Mutating a nanobody against indolepyruvate oxidoreductase subunit beta

The starting design is a 126-residue nanobody that sits across a helix and a neighbouring strand of its target, the beta subunit of indolepyruvate oxidoreductase from Eubacteriales. All structures and outcomes here are a model's predictions, plausible but untested by experiment.

Target sequence, possibly a single domain: MKTKNIMIVGVGGQGTLLTSRILGGLAMDAGYDVKLSEVHGMAQRGGSVVTFVRYGDQVAEPIVEEGLADVIIAFERLEALRYAHFLKPDGVMILNDWRIDPMPVVIGAAQYPEHIIETLEQTHKVYTINATEEAKKLGNPRVFNMIVLGMASRHMDFSRDQWYQVIEKAVPPKTIEINKKAFETGAAQ

Starting nanobody: QVQLVESGGGLVQAGGSLRLSCAVSGRTSDNDAFGWFRQAPGKEREFVATIVTAIDLTLYADSVKGRFTISRDTAKNMVFLQMNSLKIEDTALYYCAVIASDHISLSPKPERYDYWGQGTQVTVSS

Predicted starting complex, target first:
């Protein structure tokens, strides 16, 4: 099996940690070698976080080179734009259509870019969902990352049963059903 | 260099419990993937469980899910395998192993692990 290259980009660490656990577990349960690495952007703590997830029959390096990502899972609009150049020409971007202002924007030193999704669509396949709002509709705002993973699952080579088995292990037992519902909400898109 | 020494094996009745310990010496990190493997006579070494502290990940082979629990005490430099509801087919030589790397590396394949213990025998009787 040829190495698959997944990137997870966003702001804040908690969504990327859960996503890394799920993707790492999914690939290992399928019998693959997995390499995971986390890189922080120029900003200090609380800024941009990038996780590389590589899996396949043999994976030599933990880091995804520019232009080689098969899938980018982005939890924030500007972060998707920032890292889009890592995506293969035929790769897919899975985007939580959500804005989190970086500090320069918060203090008025810069403006948040307009037309991010339109810009991304000029060169890449982009699938978007406002997963933050969809999670609120489900009654649990914390499951937005699972909704995004559900959408991403349509572009990855794993069965529904493989996803459910990993989700059940990765989330608190009392939240398994809401996380599965969130996953299905994303997968229906 | 990492050295691993297993202990806690022995004879136990089916349905019983046993806790294996792996004493770890040498340089380690939260990124290291520690695993338990087992080998029954005439069979290949098979994956049992893995733990990576840095991402709070534990994974189990299907044959042991719900019965075995892997854990790590980084302060004591120990890795454990709690084995409950033991079955005769769990009889094997149990090995502790590690992928020691600057990056998180995971694999169910024994050939990917850098360091191994010598094993501890678990025998489950009817």
């Amino acid at each position: 099996m040829k190495t698959k290259n997944i990137m997870i980009v966003g702001v804040g660490g908690q969504g990327t940690l859960l996503t890394s656990r799920i993707l790492g577990g999914l690939a290992m349960d399928a019998g693959y070698d997995v390499k995971l690495s986390e890189v922080h952007g120029m900003a200090q703590r609380g800024g941009s976080v990038v996780t590389f997830v590589r899996y396949g029959d043999q994976v030599a390096e933990p880091i995804v080179e520019e232009g080689l990502a098969d899938v980018i899972i982005a939890f924030e609009r500007l972060e998707a734009l920032r890292y889009a150049h890592f995506l293969k020409p035929d790769g897919v971007m899975i985007l939580n259509d959500w804005r989190i202002d970086p500090m320069p924007v918060v203090i008025g030193a810069a403006q948040y870019p307009e037309h991010i999704i339109e810009t991304l669509e000029q060169t890449h396949k982009v699938y978007t969902i406002n997963a933050t709002e969809e999670a609120k509709k489900l009654g649990n705002p914390r499951v937005f990352n699972m909704i995004v993973l559900g959408m991403a699952s349509r572009h990855m080579d794993f069965s529904r049963d493989q996803w459910y088995q990993v989700i059940e292990k990765a989330v608190p037992p009392k939240t398994i059903e809401i996380n599965k519902k969130a996953f299905e909400t994303g997968a229906a898109q | 260099q990492v050295q691993l020494v297993e202990s806690g094996g022995g004879l136990v009745q089916a349905g019983g419990s046993l806790r294996l310990s792996c004493a770890v010496s040498g340089r380690t990190s939260d990124n290291d993937a520690f695993g338990w493997f087992r080998q029954a006579p005439g069979k290949e070494r098979e994956f049992v469980a893995t733990i990576v502290t840095a991402i709070d990940l534990t994974l189990y082979a299907d044959s042991v899910k719900g019965r075995f629990t892997i854990s790590r005490d980084t302060a004591k430099n120990m890795v454990f395998l709690q084995m409950n509801s033991l079955k005769i087919e769990d009889t094997a030589l149990y090995y502790c192993a590690v992928i020691a790397s600057d990056h998180i590396s995971l694999s169910p394949k024994p050939e990917r692990y850098d360091y191994w213990g010598q094993g501890t025998q678990v025998t489950v009787s009817s």

Residues are numbered sequentially along each chain, not by an antibody scheme. The binder's CDR2 loop lies along the target helix bearing Leu17, Arg21 and Met28. Its CDR3 loop forms backbone hydrogen bonds with target Val34 and Leu36 and gathers polar side chains around target Asp33. Each round mutates the reference, meaning the best binder design so far.

Round 1. Is predicted binding worse or better with asparagine in place of Arg112? Result: Worse, most likely. Arginine forms a salt bridge with target Asp33 and a hydrogen bond to the backbone of target Asp57. The shorter, neutral asparagine manages only a hydrogen bond to Asp33, and CDR2 also loses contacts. Charge and reach both seem useful here.

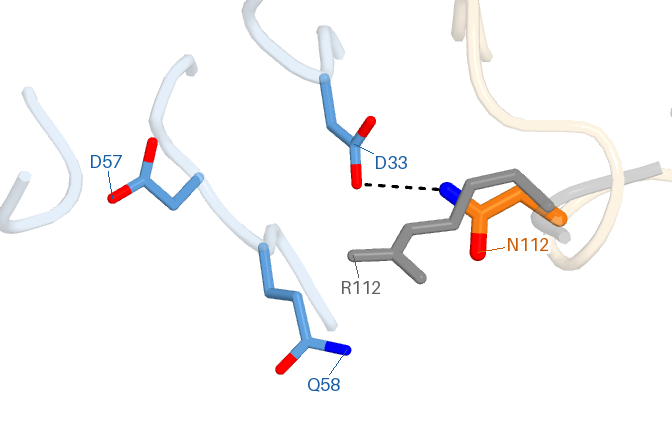
Asparagine (orange) in place of Arg112 (gray), with target Asp33, Asp57 and Gln58 in blue. Throughout, dashed lines are the polar contacts of just the one model drawn; the text follows the consensus of the predictions, so the two can differ.

Round 2. Does phenylalanine in place of Ile55 make the modelled binder stickier? Result: No, far less sticky. Isoleucine rests against target Leu17, whereas the variant cannot be placed reliably. An aromatic ring may fit poorly beside this helix.

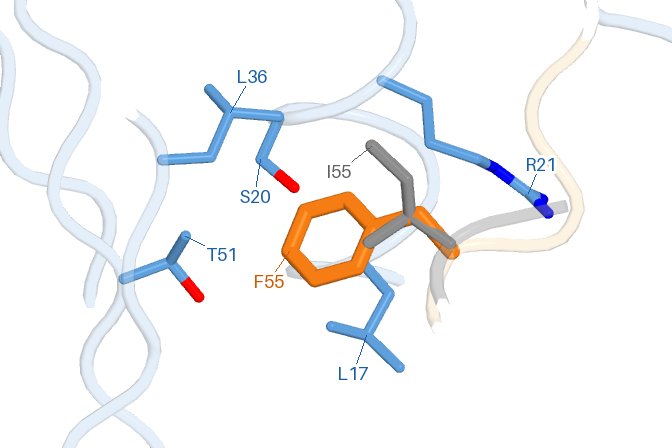
Phenylalanine in place of Ile55, with target Leu17, Ser20 and Arg21.

Round 3. What do histidine in place of Leu106 and valine in place of Pro108 do to predicted affinity? Result: They lower it sharply. Both original residues cover target Met28, and leucine also meets target Gly24 and Val34. No dependable complex emerges. Polar histidine may suit this greasy patch badly, but either mutation could be responsible.

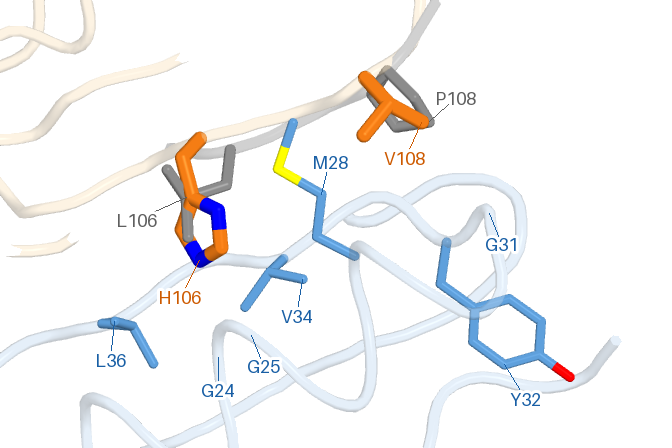
Histidine in place of Leu106 and valine in place of Pro108, overlaid on the earlier pose, with target Met28 and Val34.

Round 4. Is binding expected to get worse or better with arginine in place of Lys109? Result: Most likely neither. Arginine keeps lysine's salt bridge to target Asp33 and its hydrogen bond to the backbone of target Asp57. An added salt bridge to Asp57 brings no evident benefit, so lysine stays.

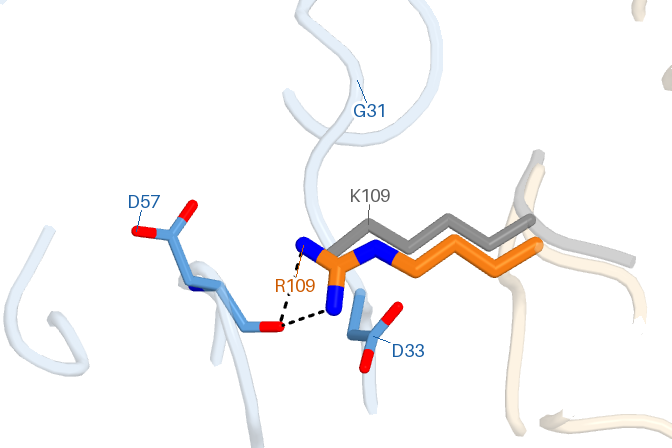
Arginine in place of Lys109, with target Gly31, Asp33 and Asp57.

Round 5. Is the binder predicted to be stickier with arginine in place of Ser107? Result: No, much less sticky. Serine hydrogen-bonds to target Asp33, while the variant finds no convincing position. Although its charge complements aspartate, arginine probably crowds a site already served by binder Lys109 and Arg112.

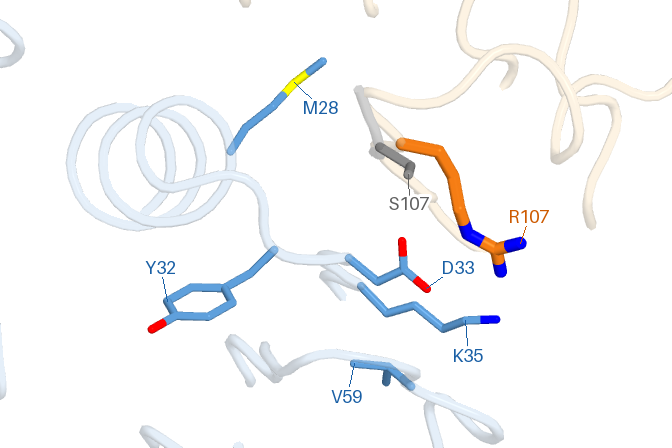
Arginine in place of Ser107, with target Tyr32, Asp33 and Lys35.

Round 6. What happens to computed affinity with tyrosine in place of Asp56 and glutamine in place of Ser105? Result: It falls. Position 56 trades a salt bridge with target Arg21 for contact with target Leu17. Position 105 still touches target Lys35 but loses its hydrogen bond. Either lost polar interaction could account for the decline.

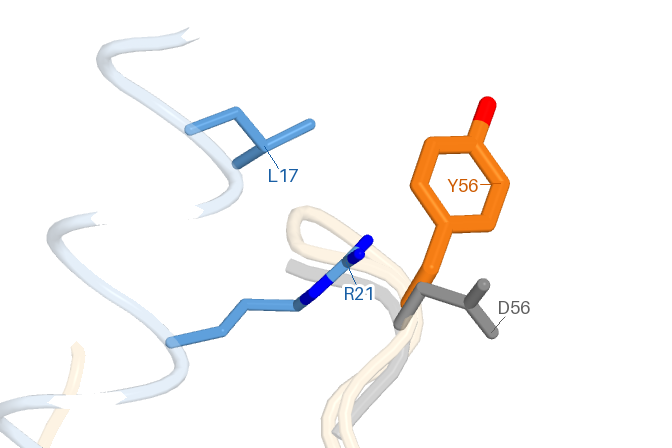
Tyrosine in place of Asp56, with target Leu17 and Arg21.

Round 7. Does modelled binding get worse or better with proline in place of Ile55? Result: Far worse, most likely. Isoleucine's contact with target Leu17 gives way to an uncertain placement of the whole binder. Proline restricts the backbone and lacks an amide hydrogen, so it may distort CDR2.

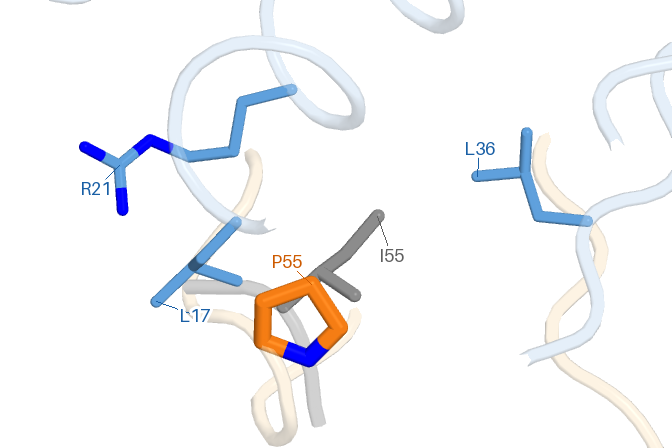
Proline in place of Ile55, overlaid on the earlier pose, with target Leu17 and Arg21.

Round 8. Does lysine in place of Thr50 make the binder stickier? Result: No, it is predicted to be far less sticky. Threonine lies against target Met28, and the variant has no trustworthy binding arrangement. Burying a charge beside methionine is a plausible cost.

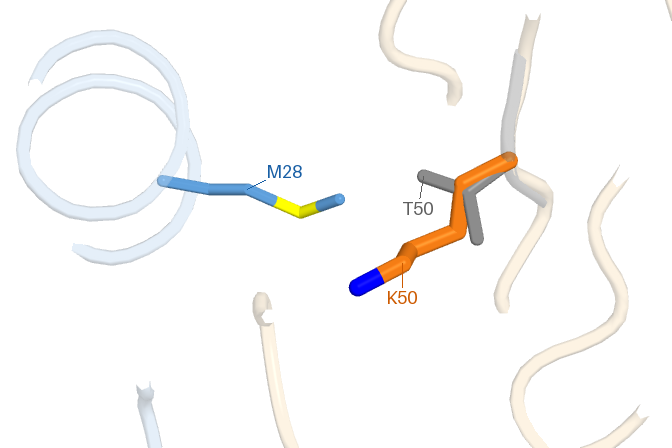
Lysine in place of Thr50, overlaid on the earlier pose, with target Met28.

Round 9. What does tyrosine in place of Leu106 do to predicted affinity? Result: Nothing meaningful. Tyrosine preserves leucine's contacts, including the backbone bond to target Val34, and also reaches target Leu36. Elsewhere, binder Lys65 meets target Lys169, while binder Asp56 loses its salt bridge. Gains and losses may cancel, and leucine stays.

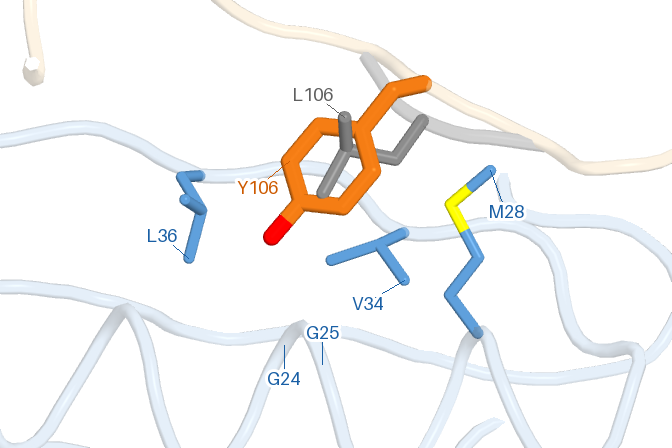
Tyrosine in place of Leu106, with target Met28, Val34 and Leu36.

Round 10. Is computed binding worse or better with alanine in place of Pro108? Result: Most likely neither. Proline nestles against target Met28 and Gly31, whereas alanine only grazes Met28. The ring's contacts therefore appear dispensable, though the reference keeps proline.

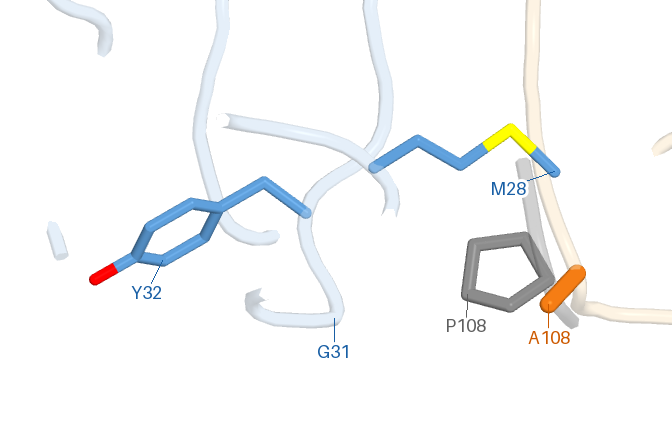
Alanine in place of Pro108, with target Met28, Gly31 and Tyr32.

Round 11. Do glutamine in place of Ile55 and phenylalanine in place of Asp56 make the modelled binder stickier? Result: No, much less sticky. The mutations remove a nonpolar partner for target Leu17 and a charged partner for target Arg21, and no credible pose remains. Their separate effects are unknown.

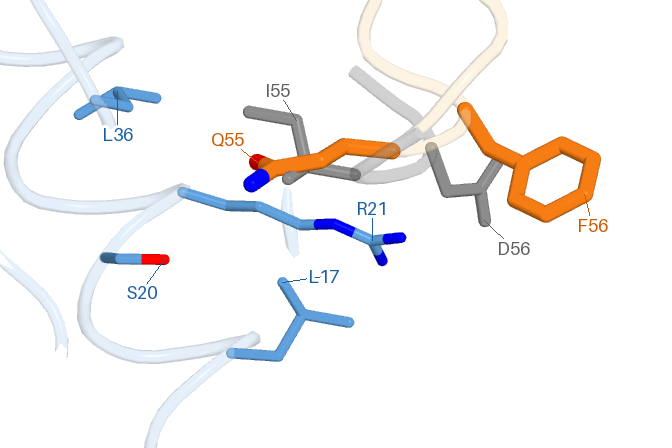
Glutamine in place of Ile55 and phenylalanine in place of Asp56, with target Leu17 and Arg21.

Round 12. What do tyrosine in place of Thr50 and alanine in place of Leu106 do to expected affinity? Result: They lower it greatly. Both original side chains touch target Met28, and the variant's position is unresolved. Tyrosine might crowd that patch, or alanine might leave a hollow.

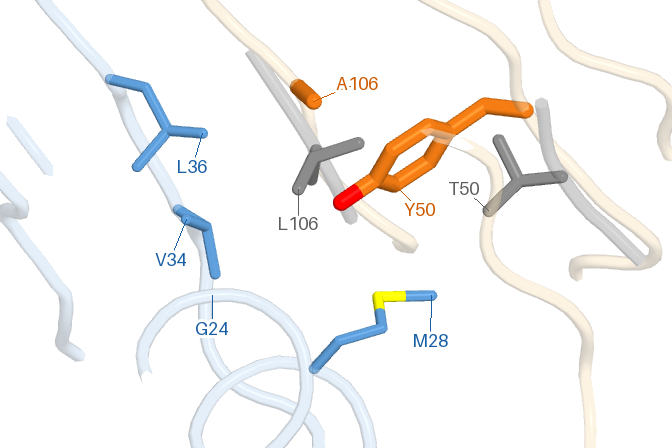
Tyrosine in place of Thr50 and alanine in place of Leu106, with target Met28 and Val34.

Round 13. Is predicted binding worse or better with lysine in place of Asp56 and tyrosine in place of Leu59? Result: Better, most likely. Position 56 exchanges its salt bridge with target Arg21 for a backbone hydrogen bond. Tyrosine leaves target Gly25, keeps Met28 and hydrogen-bonds to Asp29. Binder Leu57 takes over target Gly24 from binder Leu106, and binder Thr50 leaves Met28, suggesting that CDR2 resettles. Neither mutation earns sole credit, and both enter the reference.

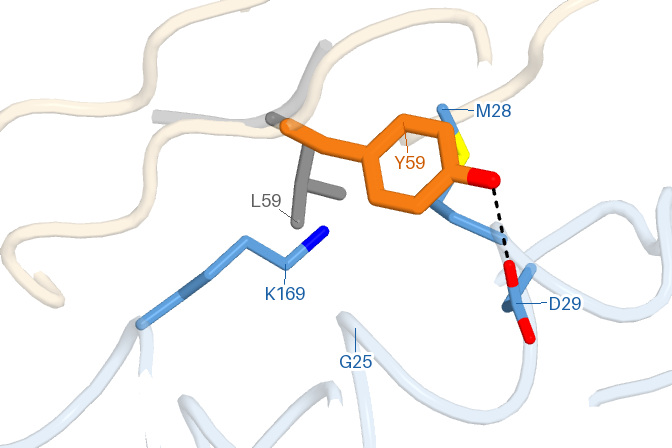
Tyrosine in place of Leu59, with target Gly25, Met28 and Asp29.

Round 14. Does glutamine in place of Ser105, on its own, make the binder stickier? Result: No, it is predicted to be less sticky. As in round 6, glutamine leans on target Lys35 without serine's hydrogen bond. With the mutation now isolated, that bond looks worth keeping.

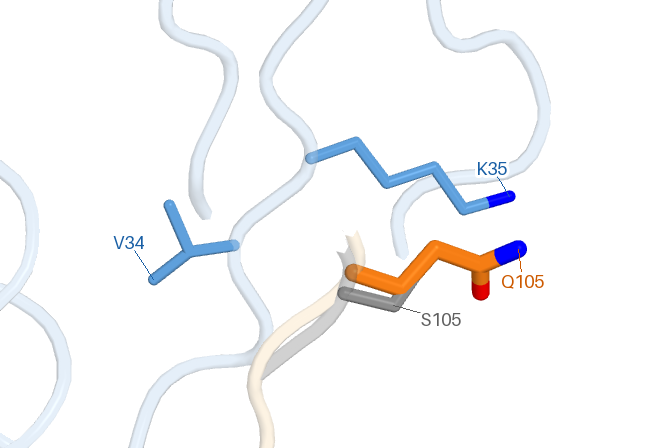
Glutamine in place of Ser105, with target Val34 and Lys35.

Round 15. What do phenylalanine in place of Tyr59 and aspartate in place of Ser107 do to computed affinity? Result: They lower it steeply. The hydroxyls that bond to target Asp29 and Asp33 both disappear, and the complex cannot be modelled with confidence. Repulsion between the new aspartate and Asp33 is plausible, but is not tested alone.

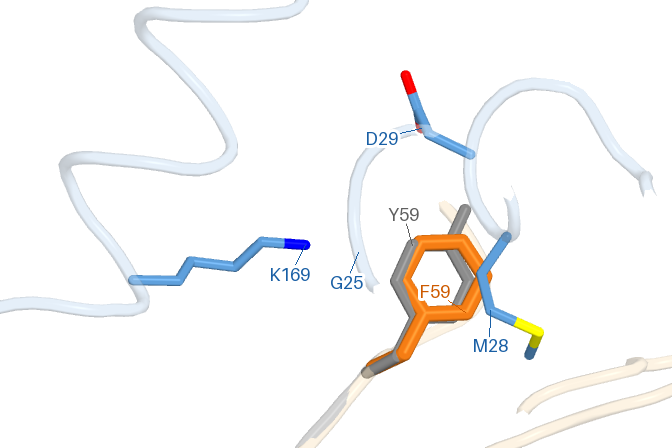
Phenylalanine in place of Tyr59, overlaid on the earlier pose, with target Met28 and Asp29.

Round 16. Is binding expected to get worse or better with arginine in place of Ala54? Result: Better, most likely. Both residues merely brush target Leu17, so the contacts do not explain the gain. Arg54 joins the reference.

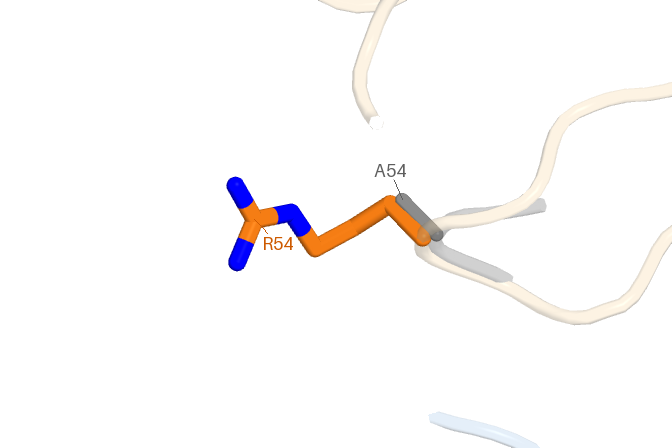
Arginine in place of Ala54, with no target residue near enough to draw.

Round 17. Does valine in place of Tyr59 make the modelled binder stickier? Result: Yes, stickier. Valine keeps the nonpolar contact with target Met28 and gives up the hydrogen bond to target Asp29. Binder Asp62 also no longer sits close to Asp29, and easing that repulsion may outweigh the lost bond. Val59 is carried forward.

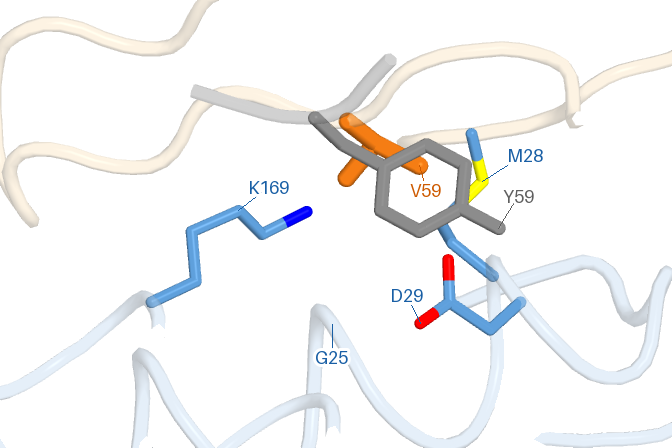
Valine in place of Tyr59, with target Gly25, Met28 and Asp29.

Round 18. What do aspartate in place of Ser105 and glycine in place of Ser107 do to predicted affinity? Result: They lower it. Aspartate turns the hydrogen bond with target Lys35 into a salt bridge, but glycine loses the bond to target Asp33. Binder Lys109 also loses its bonds to target Asp33 and Asp57, and binder Pro108 slips off target Met28. The new bridge apparently cannot offset this loosening.

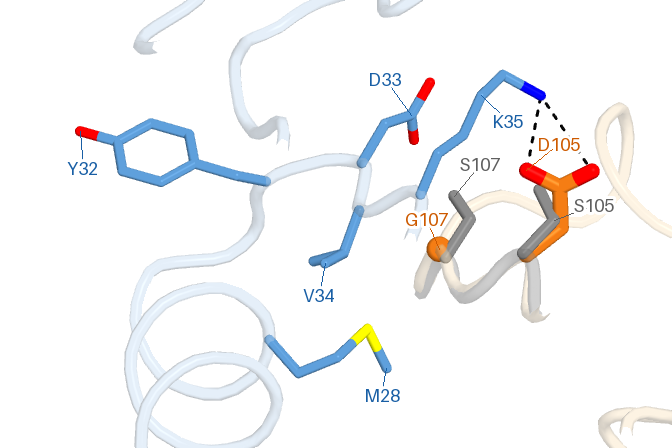
Aspartate in place of Ser105 and glycine in place of Ser107, with target Asp33 and Lys35.

The best design is the reference from round 17, with arginine in place of Ala54, lysine in place of Asp56 and valine in place of Leu59. It is predicted to bind far better than the start, through a confidently modelled interface.

Final nanobody: QVQLVESGGGLVQAGGSLRLSCAVSGRTSDNDAFGWFRQAPGKEREFVATIVTRIKLTVYADSVKGRFTISRDTAKNMVFLQMNSLKIEDTALYYCAVIASDHISLSPKPERYDYWGQGTQVTVSS

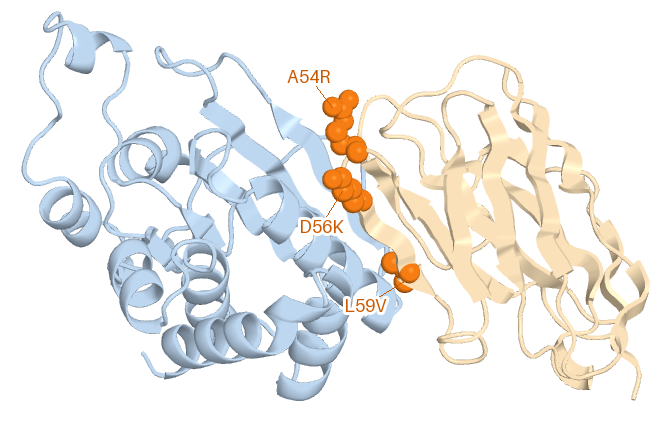
The final complex, with the target pale blue, the binder pale orange and side chains that differ from the start as orange spheres.

Along the target strand, the predictions favor preserving CDR3. Binder Ile104 and Leu106 pair with the target backbone, small serines at 105 and 107 bond to target Lys35 and Asp33, and long, positive side chains at 109 and 112 engage Asp33. Target Met28 takes nonpolar cover from binder Phe47, Val59, Leu106 and Pro108, with tyrosine tolerated at 106 and alanine at 108.

Along the helix, they favor binder Arg54, Ile55 and Lys56, with valine preferred to tyrosine at 59. The backbones of 55 and 56 bond to target Arg21, binder Leu57 lies over target Gly24 and Gly25, and the backbone of binder Thr58 bonds to target Lys169.

The predictions discourage lysine at binder position 50, phenylalanine or proline at 55, glutamine at 105, arginine at 107 and asparagine at 112. They also favor keeping the network around target Asp33 intact over adding a salt bridge at its expense.